# Fitting a nanobody to an alkyl sulfatase C-terminal domain-containing protein

The surface this nanobody covers is a stretch of beta sheet with exposed hydrophobic side chains, bordered by helical turns and loops rich in acidic residues. It belongs to an alkyl sulfatase C-terminal domain-containing protein from Paraglaciecola.

Target sequence: MKRASFISIDDEDVDLILSFALEDEALGVRSLILMRTPKFESLVIEEERGVRVSLEGQETDEEDSMLVRVTLSSKDIEIATMTGIYKVDLSKVGKAELDSVYPFLQKMNFDNKFEISHA

Starting nanobody: QVQLVESGGGLVQPGGSLRLSCAASGSGRTTLIVGWYRQAPGKQRELVAHIILRDRIVYADSVKGRFTISRDNAKNTVYLQMNSLKPEDTAVYYCNERSLFYSEEPPYSISTYTSWGQGTQVTVSS

In silico complex, binder last:
């Protein structure tokens, strides 16, 4: 389980971006990104709409990076995609930042493309 | 903090092909979206093609099947292969990137940044 030093939420303009700054021995920080671009979804079919998950430095030719489930608690977050699971330790994340995550996940899920569990 | 330089534009006959390149300079960033927009005289700038995160590609309807976007991460370069060009493809083509940056000094933070190239002219003349 990787630990996040901090998180960032960006919902300016058309992009919905949730980023976790994961601690990394080699790089200092390694990004885990949840991103949705609603403005461009009219150009793709319904099953391709939703939140995409990307981990910095991860190389894959699979198209199944779609978010399917998030389980959020005060201590960690589990992010499940079609092909994998990311577990993130949130113990270093401040309460104000942590409290903003669930409302933002709900905003990203305006059409119920993934499951959210909040403990 | 990212500089984008387009190249490969020019004059071409209808039905011809061109390949645009967008070389990015700068380090310490994560690319969120990169791609191409175009602007014809008297028109608003419009999306041509994007690569979102790893491999999510989006094309404007007007270019699907004719244009192909691709990326070479080792060269930090994005390409637009344009085939079967039409007079209505005449425009200035702009490279665009939205990126995340981490601060290099405490307090550490993440910020987003949008960069545009200066544009390259594509002219499809009958």
């Amino acid at each position: 389980m990787k630990r996040a030093s901090f998180i960032s939420i960006d919902d300016e303009d058309v992009d919905l971006i949730l980023s976790f700054a994961l601690e990394d021995e080699a790089l200092g920080v390694r990004s885990l990104i949840l991103m949705r671009t609603p403005k461009f979804e009219s150009l793709v079919i319904e099953e391709e709409r939703g939140v995409r998950v990307s981990l910095e430095g991860q190389e894959t030719d699979e198209e199944d990076s779609m978010l399917v489930r998030v389980t959020l608690s005060s201590k960690d977050i589990e992010i499940a995609t079609m092909t994998g699971i990311y577990k993130v330790d949130l113990s270093k994340v401040g309460k104000a930042e942590l409290d903003s995550v669930y409302p933002f996940l709900q905003k990203m899920n305006f059409d119920n493309k993934f499951e959210i569990s909040h403990a | 903090q990212v500089q984008l330089v387009e190249s490969g534009g020019g004059l071409v006959q209808p039905g011809g092909s061109l390949r645009l390149s967008c070389a990015a300079s700068g380090s310490g960033r994560t690319t969120l979206i990169v791609g191409w927009y175009r602007q014809a005289p008297g028109k608003q700038r419009e999306l041509v093609a994007h690569i979102i995160l790893r491999d999510r590609i989006v094309y404007a309807d007007s270019v699907k099947g004719r244009f192909t976007i691709s990326r070479d991460n080792a060269k930090n370069t994005v390409y637009l292969q344009m085939n079967s060009l039409k007079p209505e493809d005449t425009a200035v083509y702009y490279c665009n990137e939205r990126s995340l940056f981490y601060s290099e000094e405490p307090p550490y933070s993440i910020s987003t940044y949008t960069s545009w190239g200066q544009g390259t002219q594509v002219t499809v003349s009958s």

All structures and binding outcomes here are computed predictions, not measurements. Each step modifies the parent, the best design so far. Residues are numbered sequentially along each chain, not by an antibody scheme.

## Step 1: Leu100Val and Tyr108Val

In the binder's CDR3 loop, Leu100 rests on target Ile33 and Tyr108 on target Phe6. The double valine variant is predicted to bind less strongly than the parent, so it is dropped. Val108 still meets Phe6, but Val100 only grazes Ile33. Lost reach may explain this, though neither replacement is tested alone.

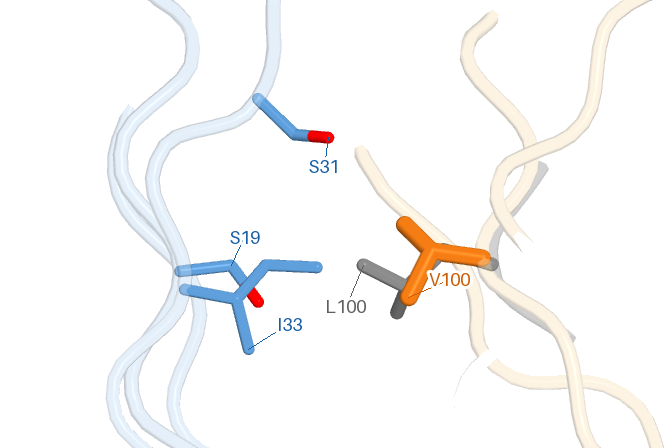
Leu100Val beside target Ser19, Ser31 and Ile33, with the old side chain gray, the new one orange and target residues blue. Each close-up shows one of several predicted models, with close polar atoms joined by dashes; the discussion ignores those that don't recur across predictions.

## Step 2: Ser109Val

CDR3's Ser109 just brushes target Phe6. Our model suggests that Ser109Val hardly affects recognition, and the parent stays. Valine is equally peripheral, so its hydrophobic surface probably goes unused.

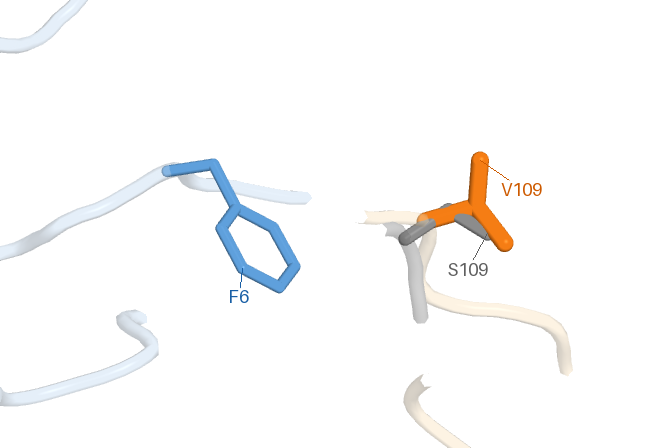
Ser109Val near target Phe6.

## Step 3: Leu53Arg and Ile110Val

CDR2's Leu53 nestles among target Ile33, Met35, Arg52 and Ser54, while CDR3's Ile110 covers target Phe6 and Ser8. Here's what the pair does: it sharply lowers predicted affinity, and is discarded. No reliable binding orientation emerges. Arginine beside the target's positive Arg52 is a plausible culprit, but Val110 may contribute.

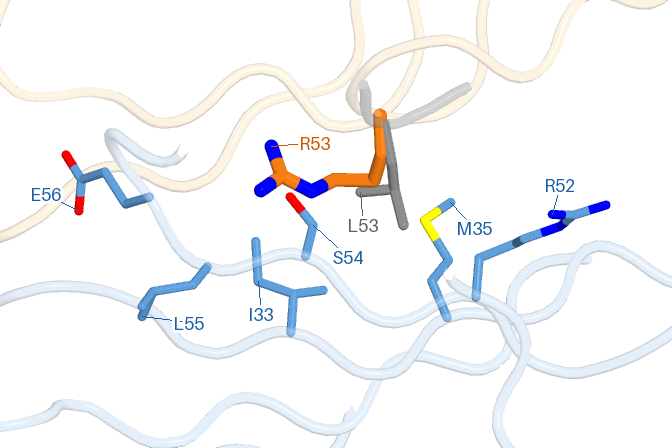
Leu53Arg, overlaid on the parent's pose, near target Ile33, Met35 and Arg52.

## Step 4: Leu32Phe and Leu100Phe

CDR1's Leu32 touches target Ile33 and Met35, and binder Leu100 shares that Ile33. With both replacements, the complex is predicted to form about as readily, so the parent stays. The nanobody sits differently, with Phe32 on target Ile33 and Phe100 on target Met35, perhaps to accommodate the rings.

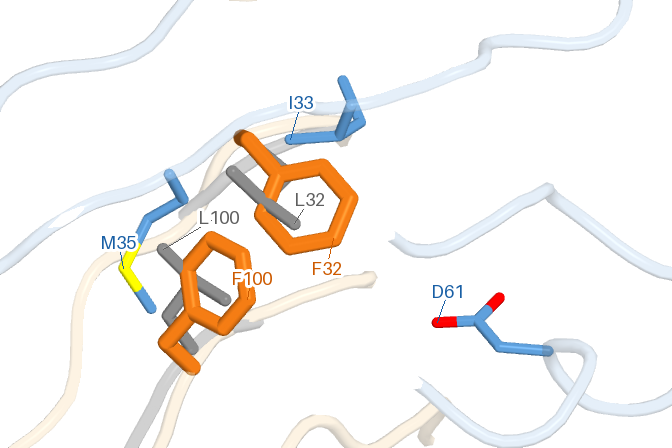
Leu32Phe and Leu100Phe near target Ile33 and Met35, with the parent overlaid on the new pose.

## Step 5: Leu32Phe

Now only binder Leu32, over target Ile33 and Met35, changes. Leu32Phe is worth a look, because it barely moves predicted binding yet alters the pose. The ring keeps both partners, apparently trading one hydrophobic fit for an equivalent one. Leucine stays.

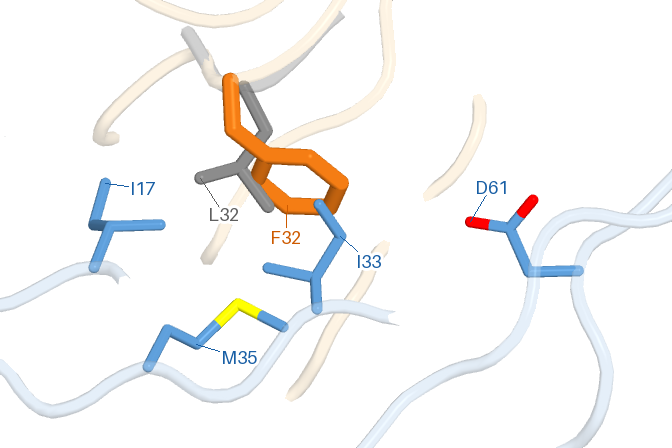
Leu32Phe near target Ile17, Ile33 and Met35, with the parent overlaid on the new pose.

## Step 6: Ile33Gly

The binder's own Ile33, in CDR1, leans on target Met35. Predicted binding strength for the glycine variant is lower than for the parent, which stays. Glycine makes no lasting contact, suggesting that this position needs a side chain that reaches the target.

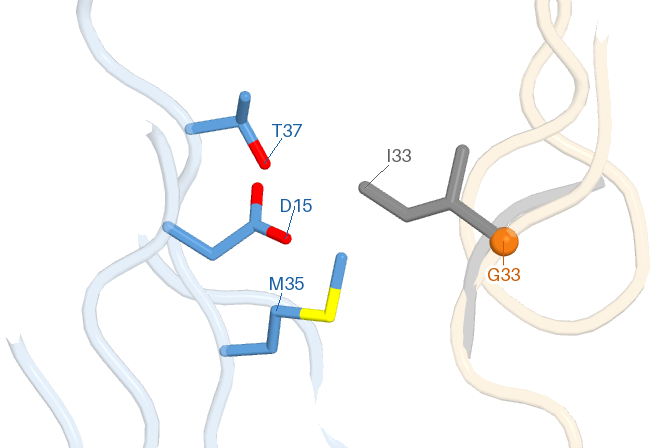
Ile33Gly near target Asp15, Met35 and Thr37.

## Step 7: Arg98Lys

CDR3's Arg98 forms salt bridges with target Asp10 and Asp15. In the model, the lysine variant seems to bind more strongly, and it becomes the parent. Lys98 bridges target Glu12 and Asp15. Its compact charged tip may suit this acidic cluster, though swapping partners does not clearly explain the gain.

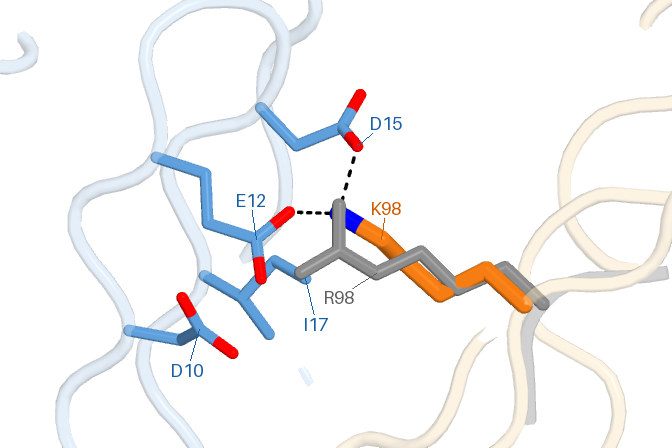
Arg98Lys among target Asp10, Glu12 and Asp15.

## Step 8: Arg54Asn and Thr112Tyr

CDR2's Arg54 pairs with target Asp61 and Asp64, and CDR3's Thr112 hydrogen bonds to target Asp10. Our model suggests that these replacements hinder recognition, so neither is kept. The pose shifts, and neither new residue holds a steady contact. Losing either polar anchor could be responsible.

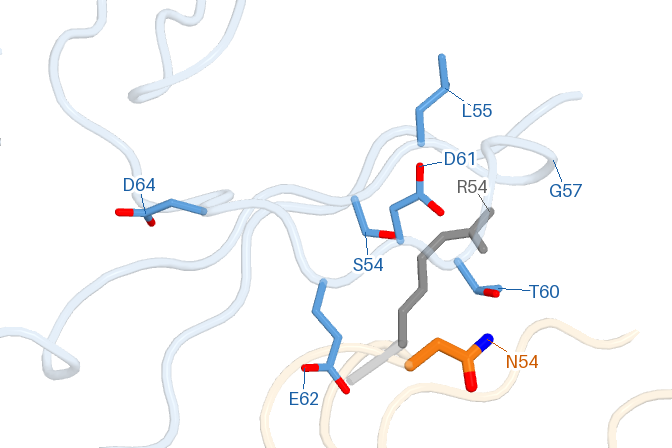
Arg54Asn near target Asp61 and Asp64.

## Step 9: Arg56Leu

CDR2's Arg56 forms a salt bridge with target Glu48 and lies against target Arg52. Here's what leucine does: it raises predicted affinity, and is carried forward. Leu56 still touches both residues, while binder Val58 gains target Phe40 and Val44, and binder Tyr102 hydrogen bonds to target Glu56. Relieving repulsion between the arginines likely outweighs the lost bridge.

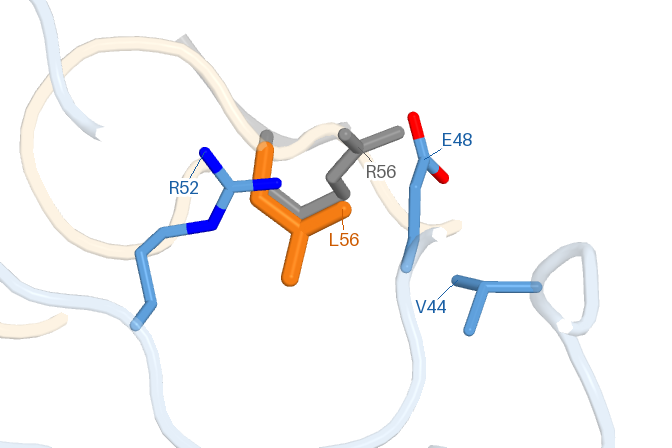
Arg56Leu beside target Val44, Glu48 and Arg52.

## Step 10: Ile110Met

Binder Ile110 now contacts target Phe6, Ser8, Ser19 and Ala21. Upon Ile110Met, the modelled complex forms about as readily, and isoleucine stays. Methionine adds contact with target Ile7 and a backbone hydrogen bond to Ser8, but its flexibility may offset these gains.

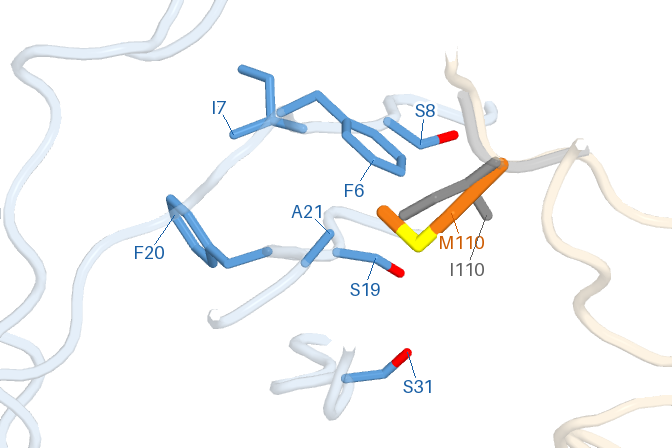
Ile110Met near target Phe6, Ile7, Ser8, Ser19 and Ala21.

## Step 11: Leu53Thr and Tyr108Ser

Binder Leu53 sits against target Met35 and Ser54, and binder Tyr108 against target Phe6. The pair deserves a look, because it severely impairs predicted binding; it is dropped. Ser108 still touches Phe6, while Thr53 trades its packing for a hydrogen bond to target Asp64, which loses its salt bridge with binder Arg54. Both smaller, polar residues probably bury less hydrophobic surface.

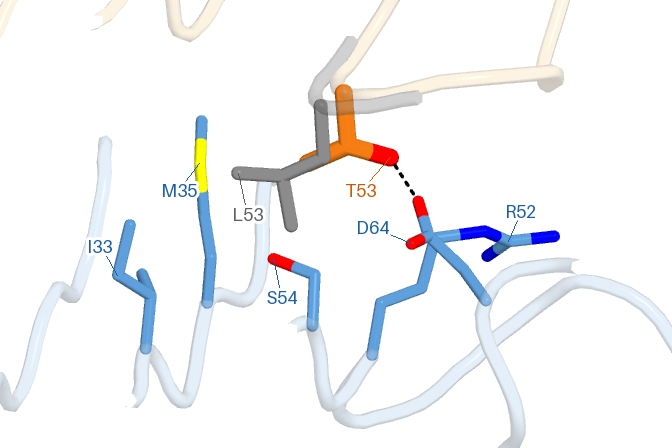
Leu53Thr near target Met35, Ser54 and Asp64.

## Step 12: Arg54Leu and Leu100Phe

Binder Arg54 bonds to target Asp64 and the backbone of target Leu55, while binder Leu100 touches target Ile33. Computed binding strength for this variant is far lower, so the parent stays. Phe100 reaches target Ser31 and Ile33, but Leu54 has no stable partner. The missing polar network is the likelier cause, though the effects are not separated.

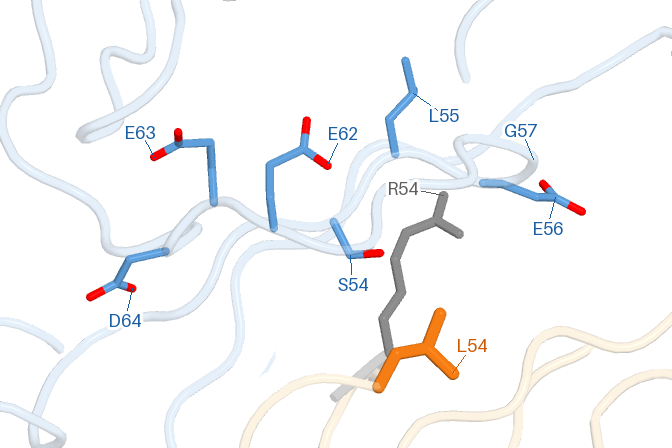
Arg54Leu near target Leu55 and Asp64.

## Step 13: Arg54Val

Here binder Arg54, with its links to target Leu55 and Asp64, is replaced alone. The variant is predicted to bind less strongly than the parent and is set aside. Valine merely skims target Ser54, supporting the idea that this acidic loop needs a long, positive partner.

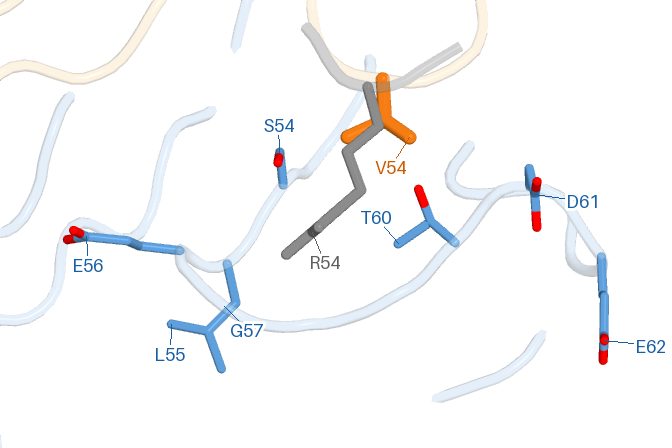
Arg54Val near target Ser54, Leu55 and Glu56.

## Step 14: Leu32Trp

Binder Leu32 still lies across target Ile33 and Met35. Our model suggests that tryptophan greatly hinders recognition, so leucine remains. Trp32 meets target Ile17 and Met35, leaving Ile33, and binder Val58 loses target Phe40. Phenylalanine is tolerated in an earlier parent, but the double ring may be too bulky.

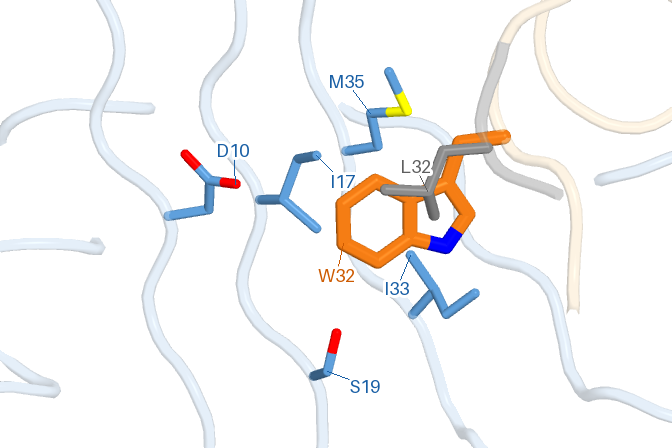
Leu32Trp among target Ile17, Ile33 and Met35.

## Step 15: Ile33Arg and Tyr108Pro

Binder Ile33 touches target Met35, and binder Tyr108 touches target Phe6. Here's what these replacements do: together they raise predicted affinity, and both enter the parent. Arg33 exchanges Met35 for a salt bridge with target Asp15, while Pro108 keeps Phe6. The new charge pair, a stiffer CDR3 or both may outweigh contacts lost elsewhere.

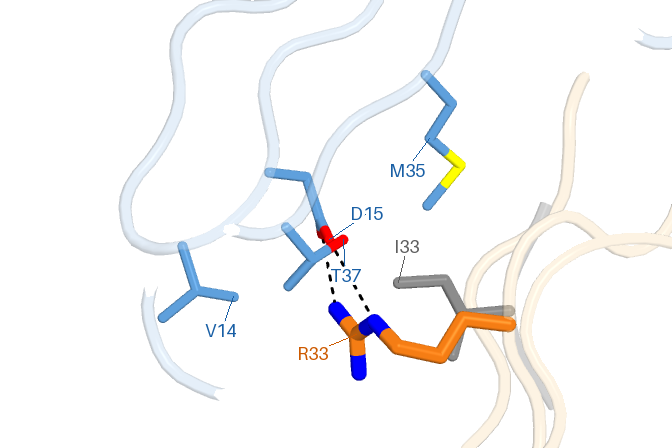
Ile33Arg near target Asp15 and Met35.

## Step 16: Ile52Leu

CDR2's Ile52 presses against target Met35. Upon Ile52Leu, the complex is predicted to form far less readily, and isoleucine stays. The model cannot place this variant reliably, so contacts offer no explanation. Since the residues are isomers, the position of the branch may matter for fit or loop shape.

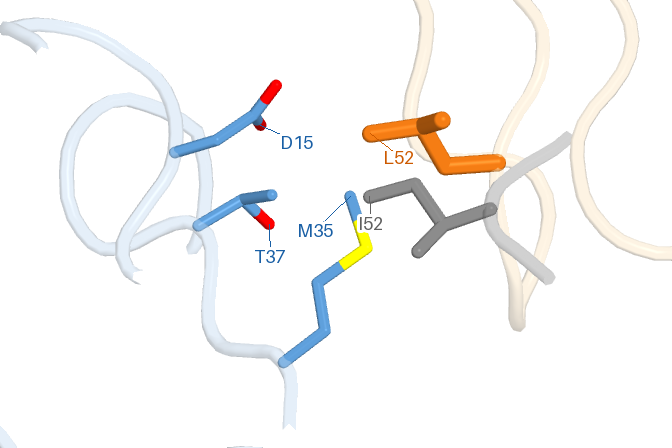
Ile52Leu near target Asp15, Met35 and Thr37.

## Step 17: Asp55Glu

CDR2's Asp55 pairs with target Arg52, close to the negative target Glu63 and Asp64. Asp55Glu is worth a look, because predicted binding barely moves although the contacts change. Glutamate loses the salt bridge but hydrogen bonds to the Asp64 backbone, perhaps an even trade. The parent stays.

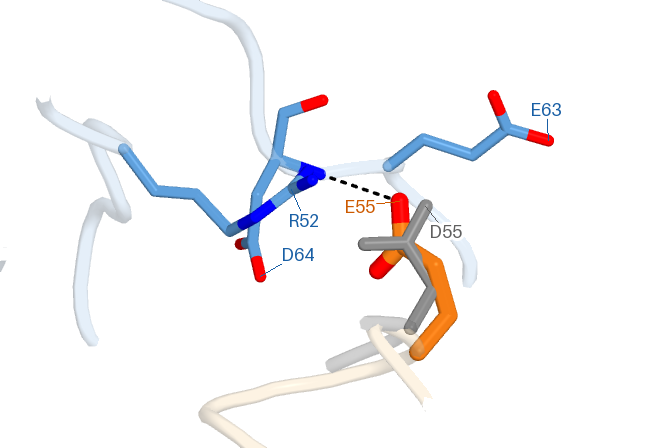
Asp55Glu beside target Arg52, Glu63 and Asp64.

## Step 18: Tyr59Ile

CDR2's Tyr59 makes only glancing contact with target Leu43. Predicted binding strength for the variant seems level with the parent, which is kept. Isoleucine is just as marginal, so this position probably contributes little.

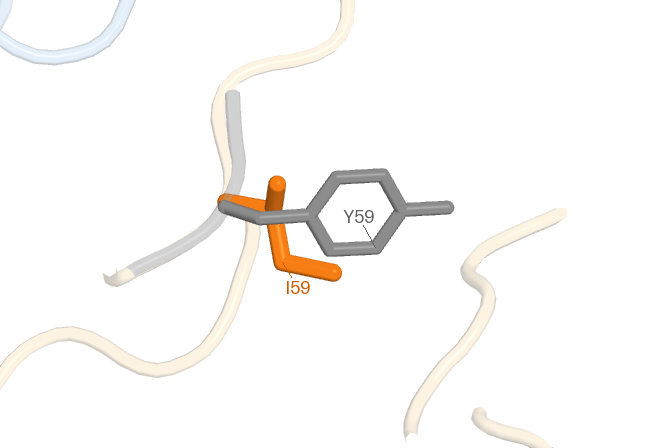
Tyr59Ile, with no target residue close enough to draw.

## The resulting design

The best design carries Ile33Arg, Arg56Leu, Arg98Lys and Tyr108Pro, and is predicted to bind far better than the starting nanobody.

Final sequence: QVQLVESGGGLVQPGGSLRLSCAASGSGRTTLRVGWYRQAPGKQRELVAHIILRDLIVYADSVKGRFTISRDNAKNTVYLQMNSLKPEDTAVYYCNEKSLFYSEEPPPSISTYTSWGQGTQVTVSS

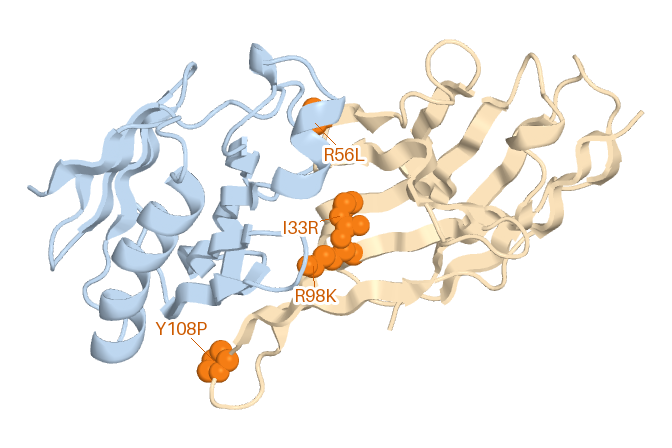
The final complex, with the target pale blue, the binder pale orange and the changed side chains as orange spheres.

## What this target wants from a binder

The predictions favor medium-sized aliphatic side chains over target Ile33 and Met35, supplied by binder Leu32, Ile52, Leu53 and Leu100. Binder Tyr102, Pro108 and Ile110 surround target Phe6, while binder Leu47, His50 and Val58 cover the patch at target Phe40 and Leu43.

At the acidic edges, they favor positive or hydrogen-bonding partners: binder Arg54 for target Asp64, and binder Lys98, Thr112 and probably Arg33 for target Asp10 and Asp15. Beside target Arg52, however, neutral leucine is preferred at binder position 56.

The modelled results argue against positive charge next to that arginine, and against the binder losing Arg54 or taking tryptophan at 32, glycine at 33 or leucine at 52. Polar replacements of binder Leu53 also look risky, though they are tested only alongside other changes.